Nanobody mutations against an Acidianus HEPN domain-containing protein, step by step

Target, a HEPN domain-containing protein from Acidianus (possibly one domain of a longer chain): MMLIRTSAEIYLEEADEFLNKGDLVDACEKYYKAARESIILLAYKYNIHGDNIEDIVTKLAEILGDNIISYWAGASLLYTARKELDAELIKMYRQDVVELVNLANEKFNS
Starting binder, a nanobody, with residues numbered sequentially along the chain shown: QVQLQESGGGLVQAGGSLRLSCAASGRTFSILVMGWFRKAPGKEREFVAAIIHDGWATYYADSVKGRFAFSRDNAKNTVYLQMNSLKPEDTAVYYCVAALRASGPLRDPENYDYWGQGTQVTVSS

A model of the two together, with the target as the first chain:
């Protein structure tokens, strides 16, 4: 079965390319974009509306479980601290982005 | 590594207020998930509050919700726990805690890698 690639997956791959080249700030920004796109896709799927992305995440957590809050916390940190993170910390928070991207892909293709 | 220093504990009358502070050093403060746990004699450690790294979400134990307010000041590398309407049952040693990730249940003490030494809060009737 061939699954449709989401924009979030494409952003995640682009972020990994930046990370592999050592372009750490660009990697962080693209990881954040992948995570943000994942939240948008999930909001569409569940017809969730909010005043801002964190409000949407909170409402999504009521449906999907509190792990989404933790994943978004790590993903948002990649953006806010992007000038301070080294490659090892970026890889640590990348795990949270991957979880969001995978969740969105799973729900979007179901 | 992360070092945490609590302050602001002490003796206060029931109904009173107290503000705990916790200063962090060693790692960039803005990336830490911060929290407070408390330990009363004869009881297990109890979750009090947690705050996400940039302060966009704050979580409280039901027993303190509405009475305690948790905040962070990234410019000072410090978090604050404002404790109002204090009750004798709030008497405990209060521990500042920190973690690099918000992964797992924030209410579980095992998810926090760094612990302060604790500060005593005593609420007299």
């Amino acid at each position: 079965m061939m699954l449709i690639r989401t924009s979030a997956e494409i952003y995640l791959e682009e972020a990994d390319e930046f990370l592999n080249k050592g372009d750490l700030v660009d990697a962080c920004e693209k990881y954040y974009k992948a995570a943000r796109e994942s939240i948008i896709l999930l909001a569409y799927k569940y017809n969730i509306h909010g005043d801002n992305i964190e409000d949407i995440v909170t409402k999504l957590a009521e449906i999907l479980g509190d792990n989404i809050i933790s994943y978004w916390a790590g993903a948002s940190l990649l953006y806010t601290a992007r000038k301070e993170l080294d490659a090892e910390l970026i890889k640590m928070y990348r795990q949270d982005v991957v979880e969001l991207v995978n969740l969105a892909n799973e729900k979007f293709n179901s | 590594q992360v070092q945490l220093q609590e302050s602001g504990g002490g003796l206060v009358q029931a109904g009173g207020s107290l503000r705990l502070s916790c200063a962090a050093s060693g790692r960039t403060f803005s990336i830490l998930v911060m929290g407070w746990f408390r330990k009363a004699p004869g009881k297990e450690r109890e979750f009090v509050a947690a705050i996400i790294h940039d302060g966009w979400a704050t979580y409280y134990a039901d027993s303190v919700k509405g009475r305690f307010a948790f905040s962070r000041d990234n410019a000072k590398n410090t978090v604050y726990l404002q404790m109002n309407s204090l009750k004798p049952e709030d008497t405990a040693v209060y521990y500042c805690v920190a973690a690099l990730r918000a992964s797992g249940p924030l209410r579980d003490p095992e998810n926090y890698d760094y612990w302060g030494q604790g500060t005593q809060v005593t609420v007299s009737s």

Nobody has measured binding here; the structures and the effects of each mutation all come from a structure prediction model.

1. The first step makes two mutations to the starting nanobody: tryptophan in place of Ile31, in CDR1, and lysine in place of Arg101, in CDR3. Ile31 packs against the target's Leu77. Arg101 lies over target Met92 and Tyr93 and forms a salt bridge with target Asp96. Predicted affinity class for the pair: improved, so both mutations are carried into the baseline. Trp31 still covers Leu77 but now also reaches Ala81, Glu84, Leu85 and Leu89 of the target, while Lys101 keeps all the contacts of the arginine. The likely reason is the larger nonpolar surface of tryptophan, though the two mutations are not tested apart here.

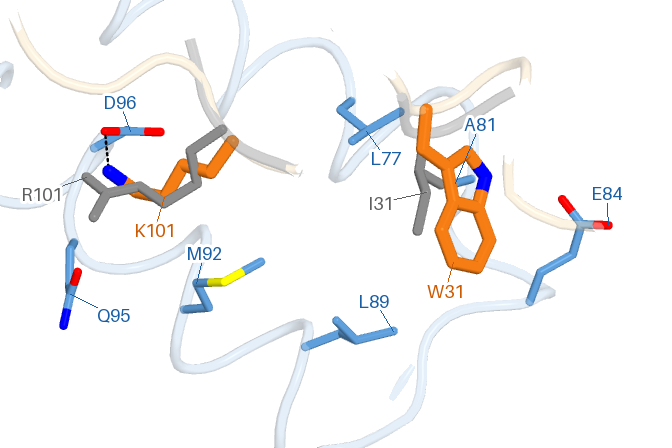
Tryptophan in place of Ile31 and lysine in place of Arg101, with the old side chains gray, the new ones orange and target residues Leu77, Ala81, Glu84, Leu89, Met92, Gln95 and Asp96 blue. Throughout, dashed lines are the polar contacts of just the one model drawn; the text goes by what most predictions agree on, which may be fewer bonds.

2. Next, isoleucine replaces Trp31, restoring the starting residue, and asparagine replaces Pro105 in CDR3. Trp31 has the broad set of contacts just described; Pro105 only grazes target Asn67. Carrying both mutations, the binder is predicted to be impaired in binding relative to the baseline, which stays as it was. Ile31 is back to touching Leu77 alone, and Asn105 finds no lasting partner on the target. The backbone of Ala102 gains a hydrogen bond to target Ser70, but this does not make up the difference. The lost nonpolar contact at 31 probably matters, although the pair cannot say how much of the effect belongs to each mutation.

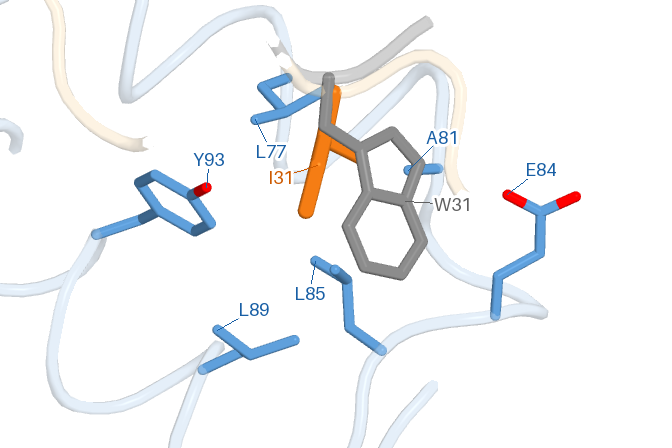
Isoleucine in place of Trp31, with target residues Leu77, Ala81, Glu84, Leu85, Leu89 and Tyr93.

3. The third step again puts isoleucine in place of Trp31, this time with leucine in place of Ala57 in CDR2. Ala57 makes no steady contact with the target, so there is little at that position to lose. The pair is worth a look, because it is predicted to impair binding to the target; the baseline is kept. Leu57 does pack against target Ile69, but Ile31 again reaches only Leu77. A new nonpolar contact in CDR2 seems not to compensate for the smaller side chain in CDR1, with the caution that both changed at once.

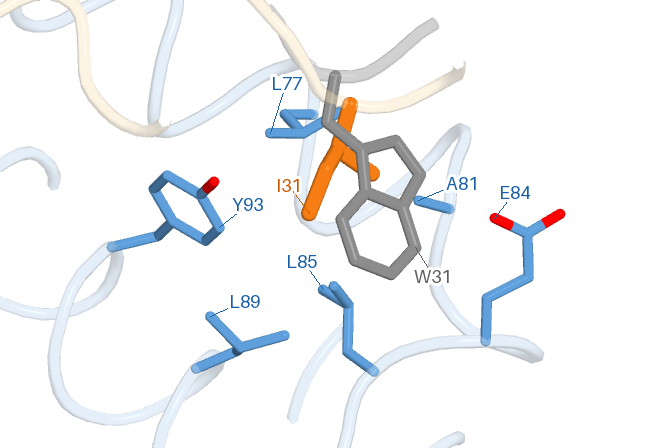
Isoleucine in place of Trp31, with target residues Leu77, Ala81, Glu84, Leu85, Leu89 and Tyr93.

4. Here a single mutation, tyrosine in place of His53, tests the middle of CDR2. His53 packs against Ala73 and Leu77 of the target. One would expect the tyrosine variant to bind the target more weakly than the baseline, which therefore does not change. The model does not settle on a position for Tyr53, so its contacts cannot be read with any confidence. Tyrosine is the bulkier side chain, and it may simply not fit where the histidine does.

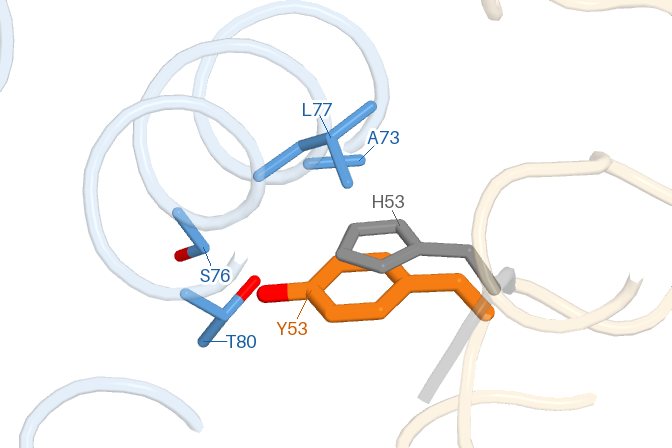
Tyrosine in place of His53, with target residues Ala73, Ser76, Leu77 and Thr80.

5. The next mutation is leucine in place of Tyr59, at the far end of CDR2, where the tyrosine packs against target Ile69. For binding to the target, it is predicted to be beneficial, and leucine joins the baseline. Leu59 rests against target Asp66 instead of Ile69, and the backbone of Ala102, over in CDR3, gains a hydrogen bond to target Ser70. A nonpolar side chain beside an aspartate is not an obvious gain, so the contacts at position 59 do not explain the result by themselves; the extra hydrogen bond may contribute.

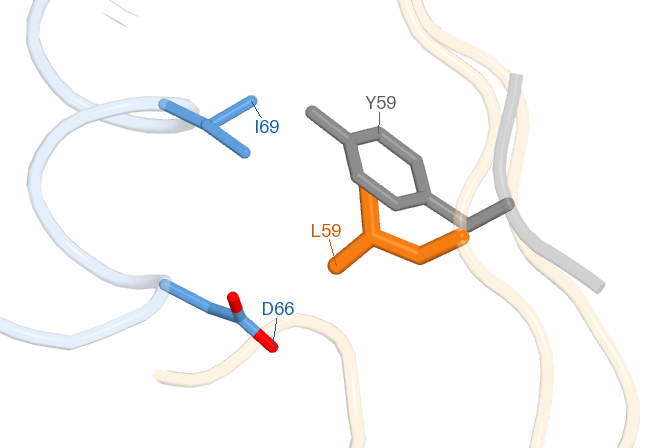
Leucine in place of Tyr59, with target residues Asp66 and Ile69.

6. Glycine now replaces Leu59, removing the side chain that packs against target Asp66. Predicted affinity class for this mutation: compromised, and leucine stays in the baseline. Gly59 has no steady contact with the target, and the backbone hydrogen bond from Ala102 to target Ser70 disappears as well. Glycine has no side chain to offer and makes a loop more flexible, either of which could account for the loss.

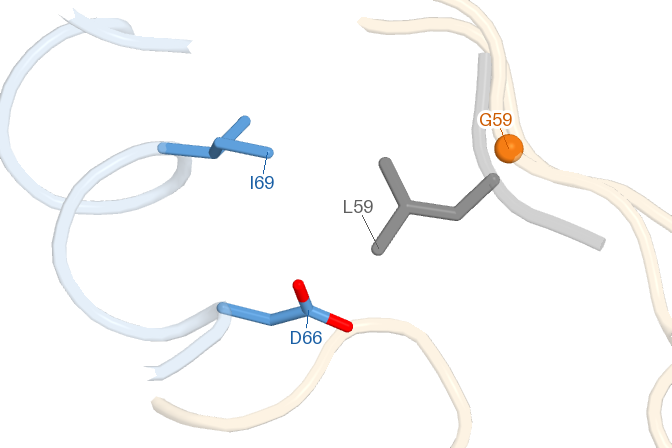
Glycine in place of Leu59, with target residues Asp66 and Ile69.

7. Attention returns to CDR1 with leucine in place of Trp31, made alone. The tryptophan covers Leu77, Ala81, Glu84, Leu85 and Leu89 of the target. Carrying leucine, the binder is predicted to be impaired in binding relative to the baseline, which keeps its tryptophan. Leu31 packs against Leu77 and nothing else. With no second mutation to confuse matters, this suggests that being nonpolar is not enough at position 31: the side chain must also be large enough to span several target residues.

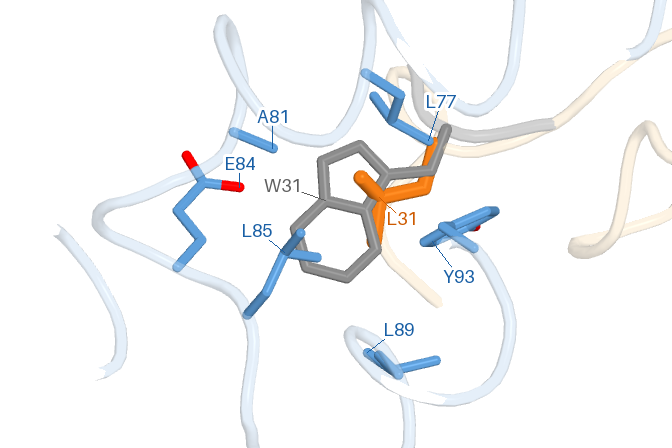
Leucine in place of Trp31, with target residues Leu77, Ala81, Glu84, Leu85, Leu89 and Tyr93.

8. This step puts serine in place of Ala102, a CDR3 residue that packs against target Ser70 and hydrogen-bonds to it through its backbone. The mutation is worth a look, because it is not predicted to move binding to the target appreciably; the baseline keeps alanine. Ser102 retains the backbone hydrogen bond, and its side chain adds others, to the backbone of target Ser70 and Gly74 and to Asp96. New hydrogen bonds with no net gain are common enough: the polar groups must give up water to form them, and that cost may cancel the benefit.

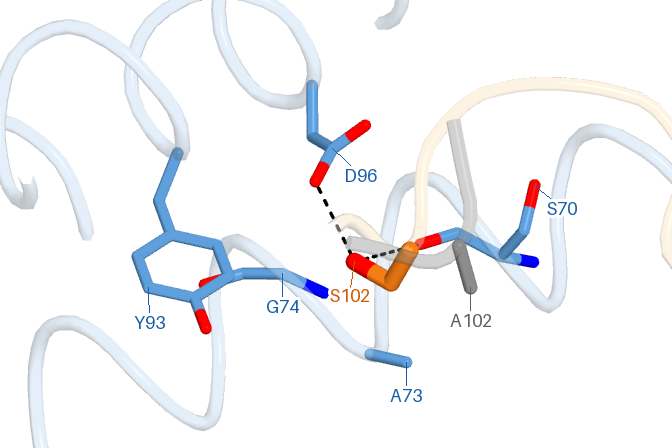
Serine in place of Ala102, with target residues Ser70, Ala73, Gly74, Tyr93 and Asp96.

9. Two mutations come together: tyrosine in place of Leu59, restoring the starting residue, and glutamate in place of Lys101. Leu59 packs against target Asp66. Lys101 packs against Met92 and Gln95, hydrogen-bonds to Gln95 and forms a salt bridge with Asp96, all on the target. One would expect this variant to bind the target far more weakly than the baseline, which is retained. The model places neither new side chain with confidence. Glutamate reverses the charge opposite Asp96, so attraction probably turns to repulsion, but the change at 59 may add to the damage.

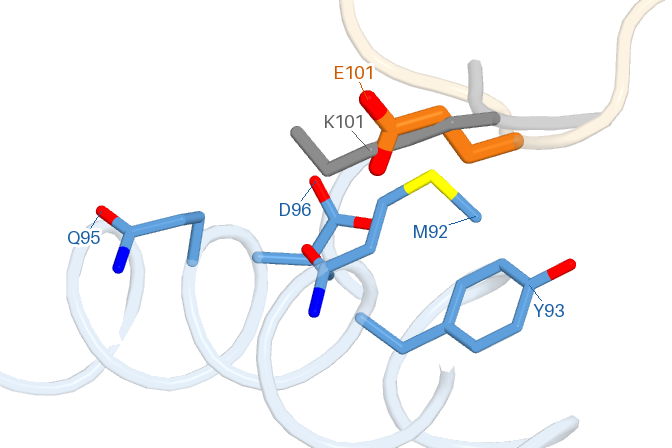
Glutamate in place of Lys101, with target residues Met92, Tyr93, Gln95 and Asp96.

10. Tryptophan in place of Ile52 is the next mutation, in CDR2, where the isoleucine packs against Ile69 and Ala73 of the target. For binding to the target, it is predicted to be detrimental, so isoleucine stays. Trp52 nevertheless keeps both contacts and adds packing and a hydrogen bond to target Ser70. The contacts alone would suggest the opposite result. Perhaps so large a side chain fits here only at the expense of its surroundings, but the model does not show this directly.

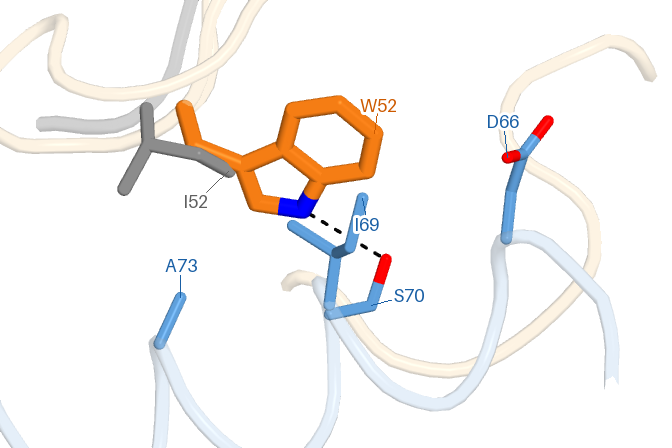
Tryptophan in place of Ile52, with target residues Asp66, Ile69, Ser70 and Ala73.

11. Serine now replaces Pro105, the CDR3 residue that only grazes target Asn67. Predicted affinity class: improved, and serine enters the baseline. The backbone of Ser105 hydrogen-bonds to Asn67, and nearby Lys101 adds packing against target Asp96. Losing the rigid proline ring may let the loop settle closer. That cannot be the whole story, since asparagine at this position made no steady contact in step 2, where Trp31 had also been replaced.

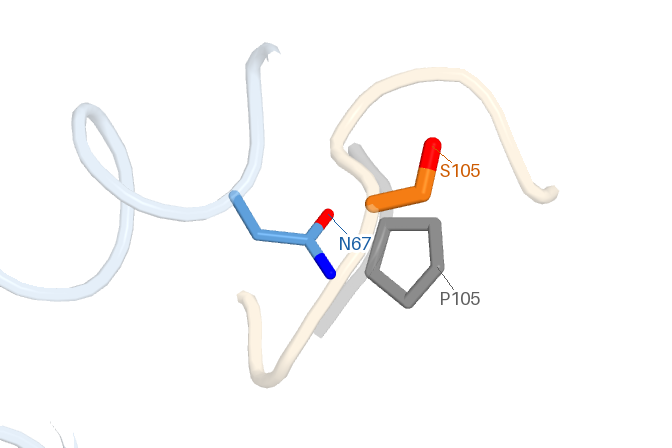
Serine in place of Pro105, with target residue Asn67.

12. Another pair follows: asparagine in place of Ile52 and methionine in place of Arg107, in CDR3. Ile52 packs against target Ile69 and Ala73, and Arg107 forms a salt bridge with target Asp66. Carrying both, the binder is predicted to be severely impaired in binding relative to the baseline, which does not change. Asn52 hardly reaches Ala73, and Met107 has only a marginal contact with Asp66. A polar side chain suits a nonpolar patch poorly, and an uncharged one cannot form a salt bridge; either loss could be the main one.

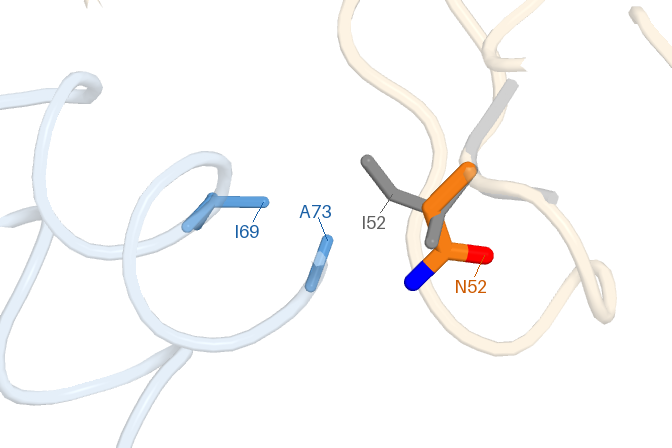
Asparagine in place of Ile52, with target residues Ile69 and Ala73.

13. Histidine in place of Trp56, in CDR2, is tested alone. The tryptophan packs against Glu54, Val57, Ile69 and Trp72 of the target. This mutation is worth a look, because it is predicted to impair binding to the target badly; tryptophan remains in the baseline. His56 keeps only the contact with Glu54. Neighboring His53 picks up packing and a hydrogen bond to target Ser76, while Lys101 no longer packs against Asp96. The smaller, more polar ring probably cannot replace the nonpolar contact that tryptophan makes with Val57, Ile69 and Trp72.

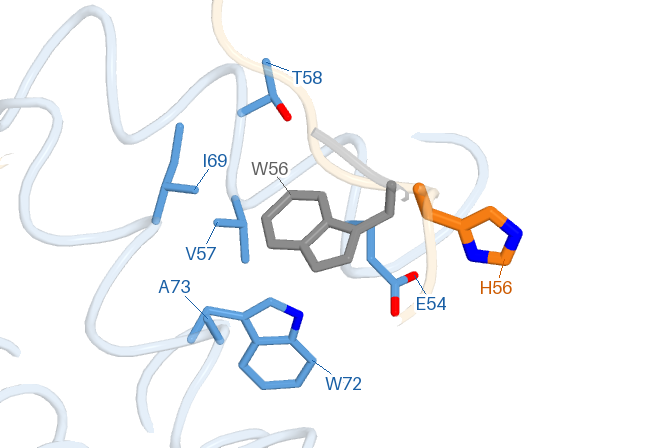
Histidine in place of Trp56, with target residues Glu54, Val57, Thr58, Ile69, Trp72 and Ala73.

14. Aspartate replaces Leu59 and histidine replaces Lys101. Leu59 packs against target Asp66 and Ile69; Lys101 packs against Met92, Tyr93 and Asp96 and holds its salt bridge with Asp96. One would expect this variant to bind the target far more weakly than the baseline, which stands. Asp59 sits close to Asp66, two like charges together. His101 keeps the packing but has a hydrogen bond to Asp96 in place of the salt bridge. Repulsion at 59 is a likely contributor, though the share of each mutation is unknown.

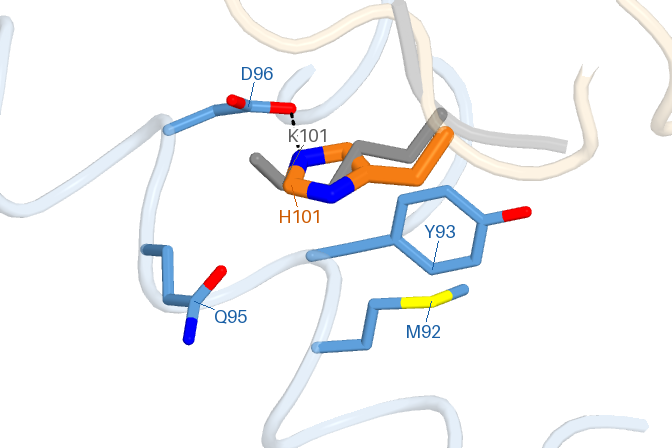
Histidine in place of Lys101, with target residues Met92, Tyr93, Gln95 and Asp96.

15. In this step valine replaces Ile52 and arginine replaces Asp108, in CDR3. Ile52 packs against target Ile69 and Ala73, whereas Asp108 has no steady contact. For binding to the target, the pair is predicted to be beneficial, and both mutations enter the baseline. Yet Val52 touches only Ala73, Arg108 touches nothing steadily, and Lys101 loses its packing against Tyr93. The contacts do not explain the gain. Exchanging a negative charge for a positive one may help at a distance, given the acidic residues on the target, but that is a guess.

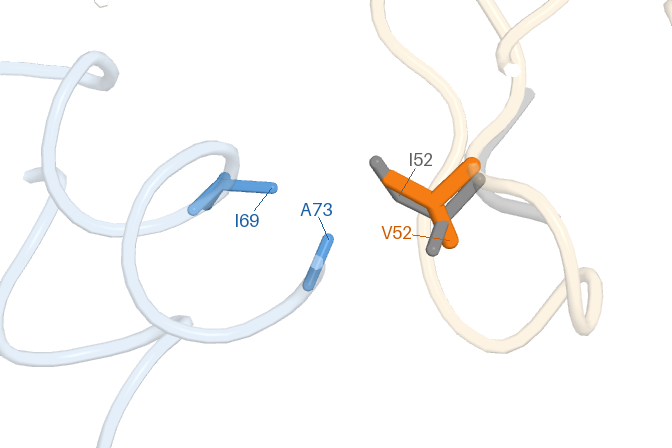
Valine in place of Ile52, with target residues Ile69 and Ala73.

16. Isoleucine once more replaces Trp31, now as the only mutation. The tryptophan still packs against Leu77, Ala81, Glu84, Leu85 and Leu89 of the target. Predicted affinity class: strongly compromised, so the baseline keeps tryptophan. Ile31 scarcely meets Leu77. Its neighbors shift, with Phe29 packing against target Glu84 and Leu85 and the backbone of Ser30 hydrogen-bonding to Tyr93, but they do not make up for the loss. As with leucine in step 7, the smaller side chain probably leaves too much of this nonpolar surface uncovered.

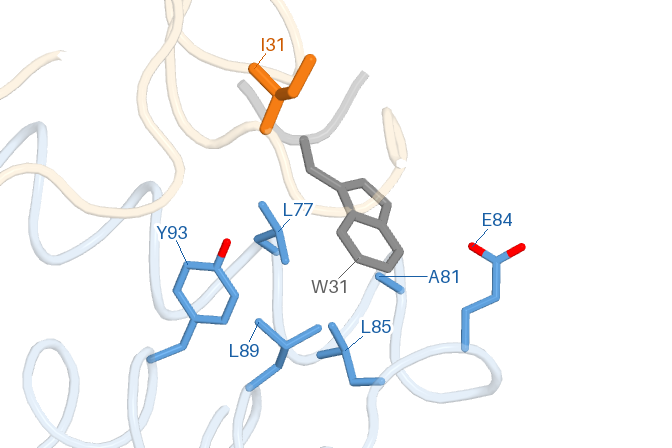
Isoleucine in place of Trp31, with target residues Leu77, Ala81, Glu84, Leu85, Leu89 and Tyr93.

The best design is the one reached in step 15, predicted to bind far better than the starting nanobody. It carries Trp31, Val52, Leu59, Lys101, Ser105 and Arg108.

Final binder: QVQLQESGGGLVQAGGSLRLSCAASGRTFSWLVMGWFRKAPGKEREFVAAIVHDGWATLYADSVKGRFAFSRDNAKNTVYLQMNSLKPEDTAVYYCVAALKASGSLRRPENYDYWGQGTQVTVSS

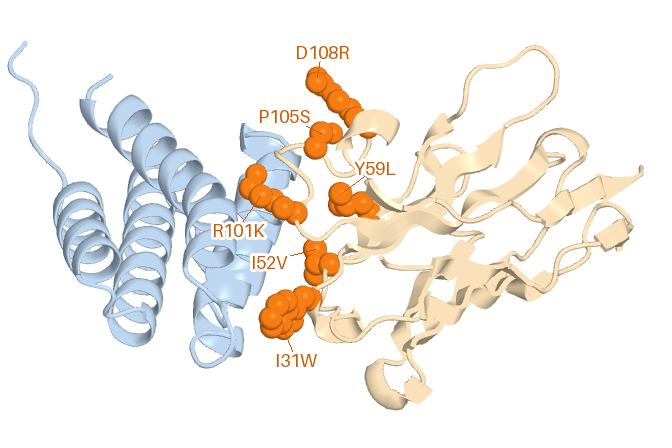
The whole final complex, with the target pale blue, the binder pale orange and the side chains that differ from the start shown as orange spheres.

Taken together, the predictions favor a binder that offers this target large nonpolar side chains at two places and positive charge at two others. Position 31 needs a broad aromatic: tryptophan spans Leu77 to Leu89, and neither isoleucine nor leucine replaces it. Position 56 also favors tryptophan, against Val57, Ile69 and Trp72; histidine is too small and polar. Between them, position 52 favors a modest nonpolar residue. Tryptophan does worse there, asparagine does far worse in a pair, and valine is accepted, although its gain is shared with Arg108. Position 53 favors histidine over tyrosine.

The charged contacts are with target Asp96 and Asp66. Position 101 favors a positive side chain, lysine or arginine, with no clear choice between them; glutamate and histidine appear only in pairs that fare far worse. Arg107 faces Asp66 and is best kept, though its loss was tested only alongside another mutation. At position 59 leucine is favored over tyrosine and glycine, and aspartate, so near Asp66, is best avoided. Serine helps at 105, while at 102 alanine and serine serve about equally. More contacts do not always mean a better prediction, as Trp52 and Ser102 both show.